# Designing an antibody Fv against a bacterial ABM domain-containing protein

The target, a bacterial ABM domain-containing protein: MILVTGSAIARQDSIDEVRRLSLEHVQRSRAEPGCISHAVHVDCENPLKFVFIEQWADRAALLAHFAVPASRGFARALQALVSEPTTLEVYDAARMTGL

The starting Fv, numbered sequentially along each chain: VH: QVQLQESGAELVRPGASVKLSCKASGYTFTDYEMNWVKQRPGQGLEWIGNIVDIYGVTNYNQKFKDKATLTVDKSSNTAYIQLSSPTSEDSAVYYCTRYIGKYTYWGQGTTLTVSA VL: DIQLTQSPALMSASPGEKVTMTCSASSSVVSVYWYQQKPRSSPKPWIYLTSNLDSGVPARFSGSGSGTSYSLTISSMEAEDAATYYCQQSFFLPLTFGGGTKLELK

The two are predicted to dock like this:
């Protein structure tokens, strides 16, 4: 299972557009083959900070997601709306049991 | 079949604005991004910028922000790059390129020569 | 900006030799693309998404890597493989290319 975390810090004047594009992106992505979950959140301590949390079945599913034209377009559009570079971290992860 | 047809070679004098074109066929122009790439003689490749039609967004490499203006004409499936105040450093081959799904497609290139 | 450093800048190989060239990123990228360019020609798409051969690319070519380290390998050099090879990352803006590896026939 692949875990992805990402963040975007909107400019003050772009908050609504970042929210709109992010919601469209995550909702579209949930229908993709191998998407386990894809959600966007606002940081309670920084209302400009959007946090993406994603789970993908395998590396092939994640790479296919990055090739989707609308997903590429979202990543491009987001860069014009943030006050600093976006982040993306990818983990090979497994659910722990017995804790 | 995806095709990107670029305009013919240009010879311009310094300071004379020039506009190069890239006509696209074989796909839905508005669903994808169109990129422009510069290659000076004997040099590597530099990304100039792109237009992402689905979101109406234009992105520029900071190096080219004040040099290049990217536009599209959706009715003719044609992308344009306009170069302001050309100098000899703008003499290069200019490529249009795009990603369609997992594949990359390139035009044949347009040679721009800025006379000294 | 993510800098891509290709190594070596210039190399030679005899027919039948194994060739390996590298592309190193200044920070983690999702994947890289590879292009082959011959003189007086546009760059040709060669390898997409790190390891997938583009249409018409001979099976002697392969790509691998992840994170900041990527490579292109030719299992057995042929004369037609002499060209300049560029890597590119296309996920983070600005899109960036490596400086190229010029491969010559020895």
């Amino acid at each position: 299972m692949i875990l992805v975390t990402g963040s975007a810090i909107a400019r003050q004047d772009s908050i609504d557009e970042v929210r709109r594009l992010s919601l469209e992106h995550v909702q579209r992505s949930r229908a993709e083959p191998g998407c386990i979950s894809h959600a966007v959140h606002v940081d309670c301590e920084n209302p400009l900070k959007f946090v993406f949390i994603e789970q993908w079945a395998d590396r092939a599913a994640l790479l296919a997601h990055f090739a989707v034209p609308a997903s590429r377009g979202f990543a491009r559009a987001l860069q014009a709306l943030v006050s600093e570079p976006t982040t993306l971290e990818v983990y090979d992860a497994a659910r722990m049991t017995g804790l | 079949q995806v095709q990107l047809q670029e305009s013919g070679a240009e010879l311009v004098r310094p300071g004379a604005s020039v506009k190069l074109s890239c006509k696209a066929s074989g796909y839905t122009f508005t669903d994808y991004e169109m990129n422009w790439v510069k290659q000076r003689p004997g040099q590597g490749l530099e990304w100039i910028g792109n237009i992402v039609d689905i979101y109406g967004v234009t992105n520029y490499n900071q190096k080219f922000k004040d040099k290049a203006t990217l536009t599209v004409d959706k009715s003719s499936n044609t992308a344009y790059i306009q170069l302001s105040s050309p100098t000899s450093e703008d003499s290069a081959v200019y490529y249009c390129t795009r990603y369609i799904g997992k594949y990359t497609y390139w035009g044949q290139g347009t040679t721009l020569t800025v006379s000294a | 900006d993510i800098q891509l450093t290709q190594s070596p800048a210039l190399m030679s190989a005899s027919p039948g030799e194994k060739v390996t060239m590298t592309c190193s990123a200044s920070s983690s990228v999702v994947s890289v693309y590879w292009y082959q360019q011959k003189p007086r020609s546009s760059p040709k798409p060669w390898i997409y998404l790190t390891s997938n051969l583009d249409s018409g690319v001979p099976a002697r070519f392969s790509g691998s890597g992840s994170g900041t380290s990527y490579s292109l390998t030719i299992s057995s050099m042929e004369a037609e493989d002499a060209a300049t090879y560029y890597c590119q990352q296309s996920f983070f803006l600005p899109l960036t290319f490596g400086g190229g590896t010029k491969l010559e026939l020895k």

Nothing here has been tested at the bench: all structures and all effects on binding are a model's predictions.

## The VH CDR-H2 loop and the VL loops

What happens with Y to L at VH position 55, F to R at VL position 91 and L to M at VL position 93? This candidate is far inferior by the score to its parent, the best design so far and here the starting Fv. In the parent, VH Y55 rests against target L21, G73, F74 and A77 and hydrogen bonds to target R28 and the A70 backbone. VL F91 lies on target F66 and L88, and VL L93 on target R76 and Q79. The candidate cannot be placed reliably, so its contacts are unknown. Leucine lacks the tyrosine hydroxyl and arginine brings charge to a nonpolar patch, either of which could contribute.

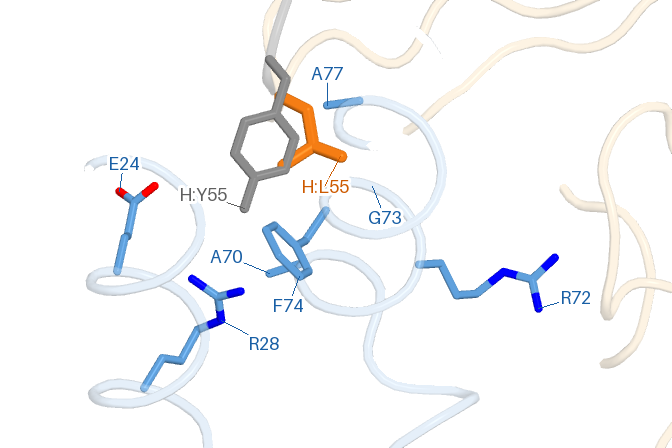
Y to L at VH position 55, laid onto the parent's pose near target E24, R28, A70 and F74, with the old side chain gray, the new one orange and target residues blue. In every panel, a dashed line is a polar contact in that particular model; the text counts only contacts that most of the models share.

How does the Fv respond to Y to S at VH position 32, Y to F at VH position 55 and F to V at VL position 91? The combination is predicted to be damaging, and the parent stays. The model again finds no trustworthy binding arrangement. Serine offers less surface than VH Y32 lays against target P69, phenylalanine cannot make the hydrogen bonds of VH Y55, and valine has less reach toward target F66 and L88. Their shares of the loss cannot be separated.

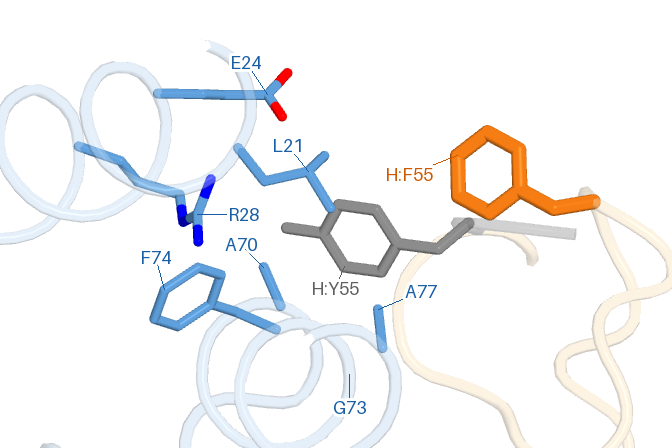
Y to F at VH position 55, overlaid on the parent's pose beside target L21, R28, A70 and F74.

What about Y to W at VH position 55, L to R at VL position 49 and L to M at VL position 95? By the score, the result is far inferior, and it is dropped. How it would sit on the target is uncertain. In the parent, VL L49 has no lasting target contact and VL L95 only grazes target R76. That makes the bulky tryptophan a suspect, although an added arginine could also be unwelcome near the target's own arginines.

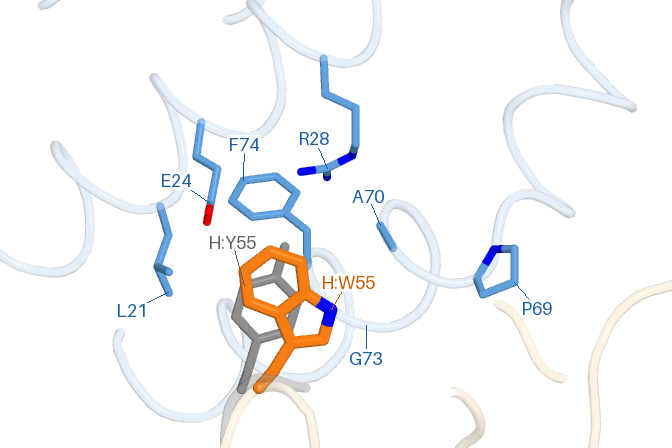
Y to W at VH position 55, superimposed on the parent's pose near target L21, R28, A70 and F74.

## VL position 90 in CDR-L3

What does S to D at VL position 90 do alone? The swap is predicted to be advantageous, and this candidate becomes the parent. Serine's contribution is a hydrogen bond from its backbone to target R76. Aspartate keeps that bond and adds a salt bridge to target R72. Elsewhere, VL F92 settles against target L88, while VH Y55 loses its bond to target R28. The likely source of the gain is a short acidic side chain placed within reach of a positive charge.

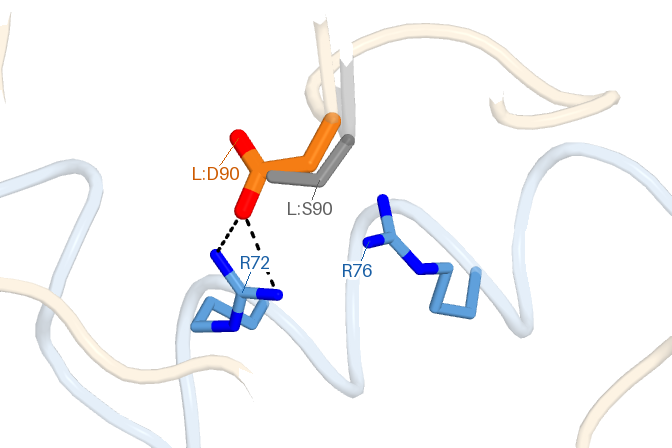
S to D at VL position 90, with target R72 and R76.

## VH position 55 and the surrounding loops

How does the new parent take D to E at VH position 31, Y to F at VH position 55 and S to D at VL position 31? The candidate is inferior by the score and is set aside. VH F55 covers the same four target residues as the tyrosine but loses the hydrogen bond to the target A70 backbone. VH E31 gives up a faint contact with target P69, VL D31 only brushes target L63 and F66, and VH I100 newly meets target R72. The missing hydroxyl is a plausible cause, though neither new acid finds a charged partner.

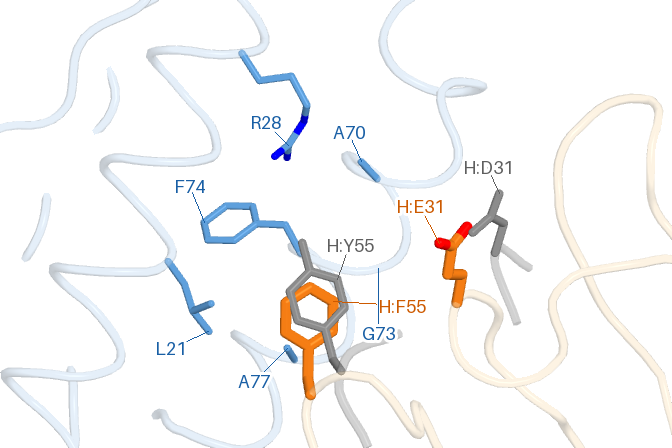
Y to F at VH position 55 and D to E at VH position 31, with target L21, R28, A70 and F74.

What follows from three VH swaps, E to W at position 33, Y to S at position 55 and Y to S at position 99? Together they are predicted to be severely damaging, so the parent is retained. No dependable pose emerges. The swaps remove the acid that bridges target R72 and R76, the ring lying on target L21 and F74, and another ring lying on target R72. Losing charge pairing and packing at once probably leaves too little to hold the Fv in place.

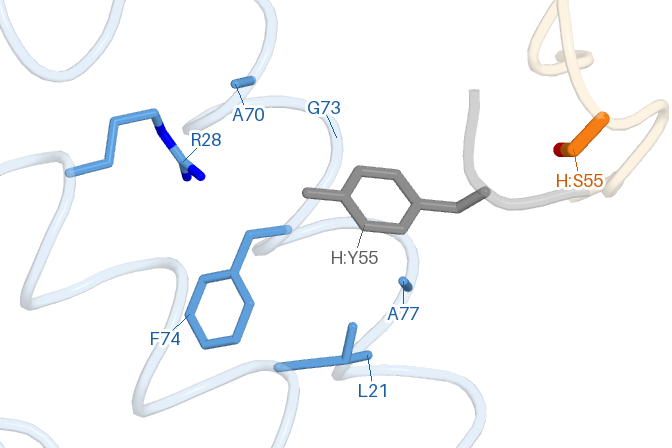
Y to S at VH position 55, laid onto the parent's pose near target L21, A70, F74 and A77.

Where do Y to W at VH position 55, T to R at VL position 50 and L to A at VL position 93 lead? They give a candidate far inferior by the score, which goes no further. With its placement unresolved, only the old contacts offer clues. VL T50 sits at the edge of target R59, where another arginine might be repelled. Alanine would shed most of the contact VL L93 makes with target R76 and Q79, and tryptophan cannot reproduce the tyrosine hydroxyl.

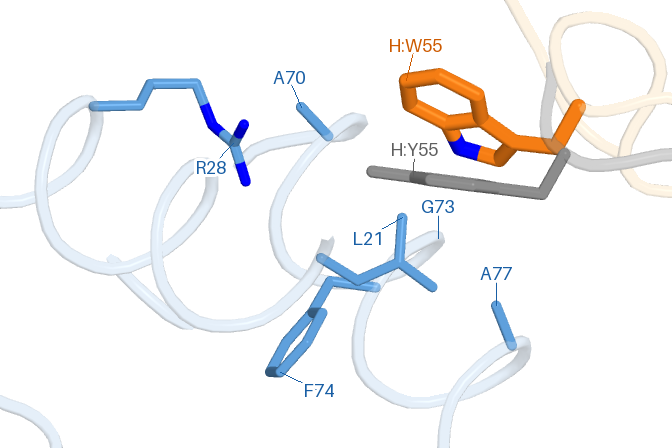
Y to W at VH position 55, overlaid on the parent's pose beside target L21, A70, F74 and A77.

What is the effect of Y to H at VH position 32, Y to F at VH position 55 and L to D at VL position 95? This set is predicted to be damaging and is not kept. VH H32 still lies on target P69. VL D95 turns a glancing contact with target R76 into a salt bridge, and VH N35 gains a hydrogen bond to the same arginine. VH F55 again keeps its packing but loses the bond to the target A70 backbone. That loss, or the cost of taking the new acid out of water, may outweigh the added bonds.

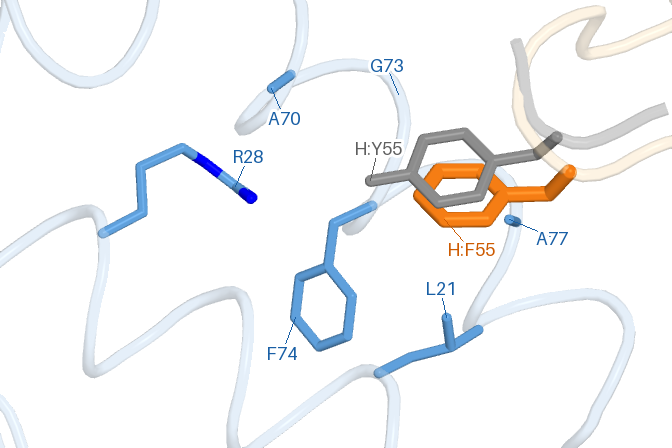
Y to F at VH position 55, with target L21, A70, G73, F74 and A77.

## VL CDR-L3 and its surroundings

How does D to W at VL position 90 compare on its own? It is inferior by the score, and the aspartate stays. Tryptophan packs against target F66 and R72 and preserves the backbone bond to target R76, but the salt bridge to R72 disappears. This single swap suggests that pairing with the charge is worth more here than covering extra surface.

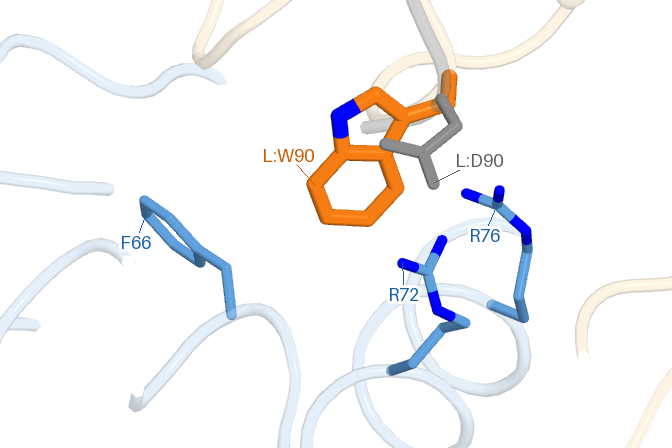
D to W at VL position 90, with target F66, R72 and R76.

What comes of three VL swaps, D to E at position 90, F to S at position 91 and L to N at position 93? The model predicts them to be strongly damaging, leaving the parent unchanged. It cannot settle on a pose. Glutamate keeps the charge but is longer, which may misplace it relative to target R72. Serine and asparagine put polar groups where nonpolar side chains lay against target F66, L88, R76 and Q79. The result cannot show whether glutamate alone would be tolerated.

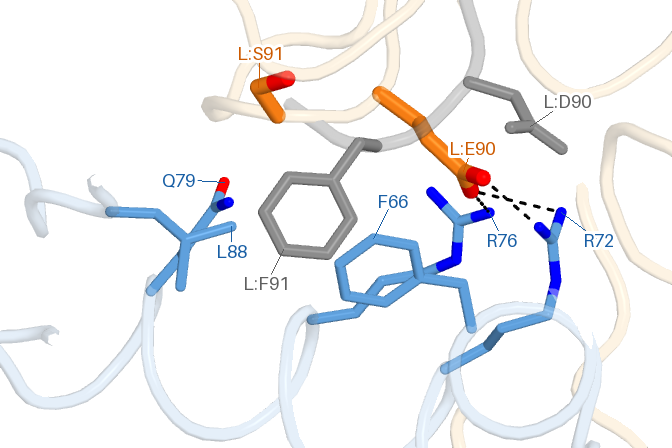
D to E at VL position 90 and F to S at VL position 91, laid onto the parent's pose near target F66, R72, R76 and L88.

And F to Y at VH position 29, G to E at VH position 101 and F to I at VL position 91? This candidate is superior by the score, and all three swaps carry forward. VH position 29 has no stable target contact with either ring, and VH position 101 trades a faint touch on target A67 for one on P69. VL I91 keeps contact with target F66 but lets go of L88, while the VL V30 backbone gains a hydrogen bond to target R59. These contacts do not clearly explain the gain, but they suggest that VL position 91 need not be aromatic.

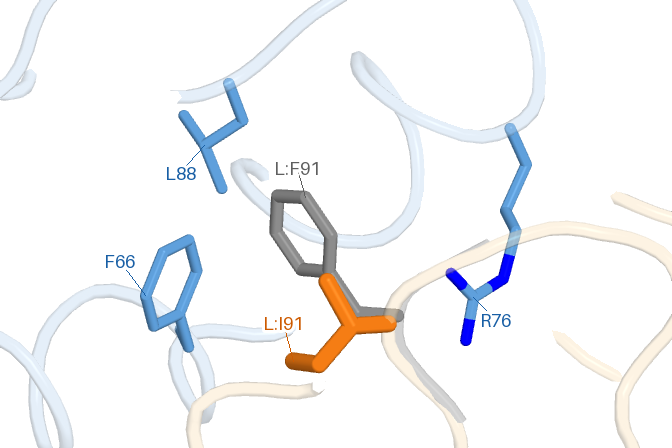
F to I at VL position 91, with target F66, R76 and L88.

## The VH and VL CDR1 loops and VH CDR-H2

What changes with N to D at VH position 50, V to Y at VL position 30 and L to I at VL position 93? The trio is predicted to be advantageous and forms the next parent. VH D50 makes a salt bridge with target R76, which the asparagine only skimmed. VL Y30 keeps the backbone bond to target R59 and, in place of valine's contact with F66, reaches a target strand, packing on L88 and V90 and hydrogen bonding to the L88 backbone. VL I93 retains target Q79 but leaves R76.

The neighbours adjust too. Target R76 gains a hydrogen bond from VH N35 but loses its salt bridge to VH E33 and its bond to the VL D90 backbone. VH Y32 takes over target G73 from VH Y55, which now hydrogen bonds to target E24. The new charge pair and the longer reach of VL Y30 are both plausible contributors, though neither is tested alone.

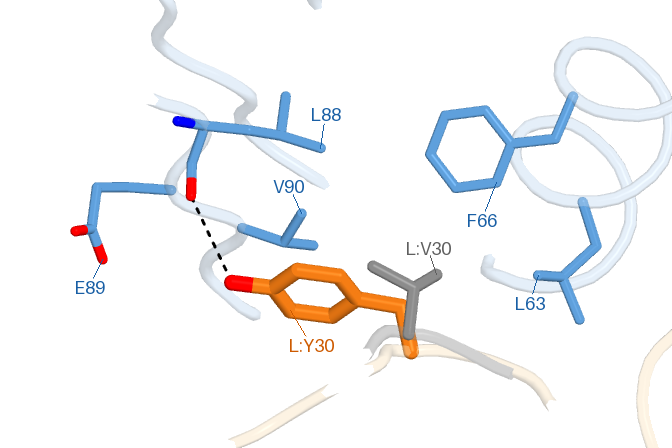
V to Y at VL position 30, with target F66, L88, E89 and V90.

Does D to V at VH position 31 matter by itself? It is inferior by the score, so aspartate remains. Neither side chain makes lasting contact with the target. VH E33 regains its salt bridge to target R76, while VH Y55 loses its bond to target E24. Direct contacts offer no explanation, so the effect may come through loop shape or overall charge.

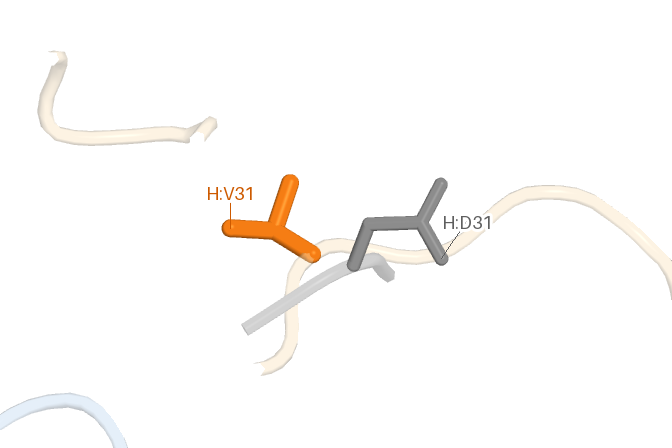
D to V at VH position 31, with no target residue close enough to be drawn.

How do Y to L at VH position 32, Y to W at VH position 55 and Y to F at VL position 33 fare? They are predicted to be very damaging and are discarded. VH L32 holds target P69 but loses A70 and G73. VH W55 still lies on target L21 and A77, without the bond to E24, and VL F33 lacks the hydroxyl that bonded to target R72. VH N35 also loses its bond to target R76, and VH Y99 its bond to the A67 backbone and its packing on P69. Only the VL D90 backbone bond to target R76 returns. The pattern suggests that these tyrosines supply both shape and polar contacts.

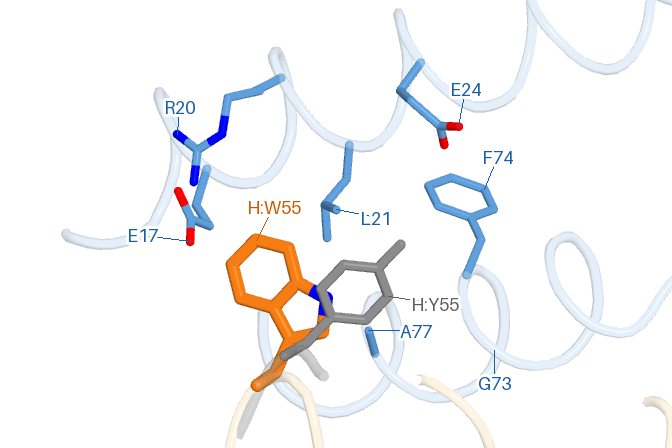
Y to W at VH position 55, with target L21, E24, F74 and A77.

What does V to S at VH position 57 do in isolation? The score rates it inferior, and valine is kept. Valine fits against target A77 and A80, which the smaller, polar serine hardly reaches. VH Y32 also slips off target A70 and G73, and VH Y55 loses its bond to target E24, although VH E33 recovers its salt bridge to R76. A nonpolar side chain on these two alanines probably helps seat the nearby loops as well.

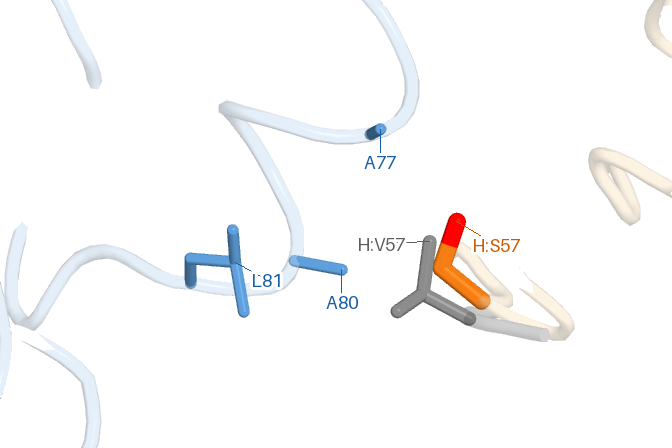
V to S at VH position 57, with target A77, A80 and L81.

## The whole interface

The best design overall is far superior to the start by the score, and its interface is predicted with confidence. In VH it carries F to Y at position 29, N to D at position 50 and G to E at position 101. In VL it carries V to Y at position 30, S to D at position 90, F to I at position 91 and L to I at position 93.

Its sequence: VH: QVQLQESGAELVRPGASVKLSCKASGYTYTDYEMNWVKQRPGQGLEWIGDIVDIYGVTNYNQKFKDKATLTVDKSSNTAYIQLSSPTSEDSAVYYCTRYIEKYTYWGQGTTLTVSA VL: DIQLTQSPALMSASPGEKVTMTCSASSSVYSVYWYQQKPRSSPKPWIYLTSNLDSGVPARFSGSGSGTSYSLTISSMEAEDAATYYCQQDIFIPLTFGGGTKLELK

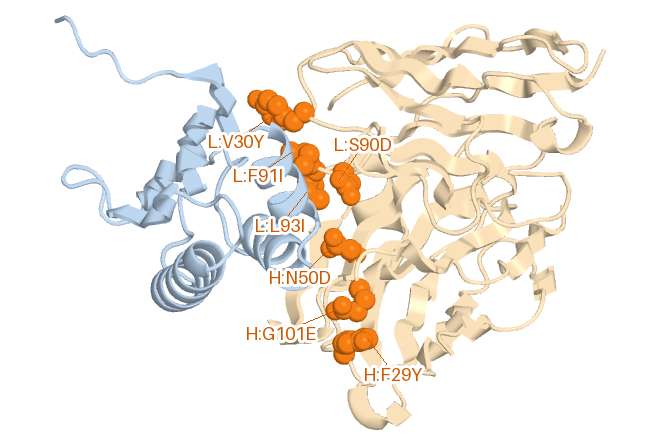
The whole final complex, with the target pale blue, the binder pale orange and side chains that differ from the start as orange spheres.

## What this target wants from a binder

The predictions favor acids facing the target's two central arginines: VL D90 and VH E33 for R72, and VH D50 for R76, with supporting hydrogen bonds from VL Y33 and VH N35. Aspartate at VL position 90 has the clearest evidence, beating both serine and tryptophan in single swaps.

Around these charges, they favor tyrosines that combine packing with hydrogen bonding: VH Y55 at target L21, E24 and A77, VH Y99 at target A67, P69 and R72, and VL Y30 at target L88 and V90. VH Y32 covers target P69, A70 and G73. Aliphatic side chains complete the fit, with VH V57 on target A77 and A80, VL I91 on target F66 and VL I93 on target Q79.

The predictions argue against replacing VH Y55, since every candidate that does so is inferior, though always alongside other swaps. They also discourage serine at VH position 57, valine at VH position 31 and, less certainly, polar residues at VL positions 91 and 93 or new arginines in VL CDR-L2. An extra salt bridge is no guarantee of better predicted binding, especially when packing or hydrogen bonds are lost elsewhere.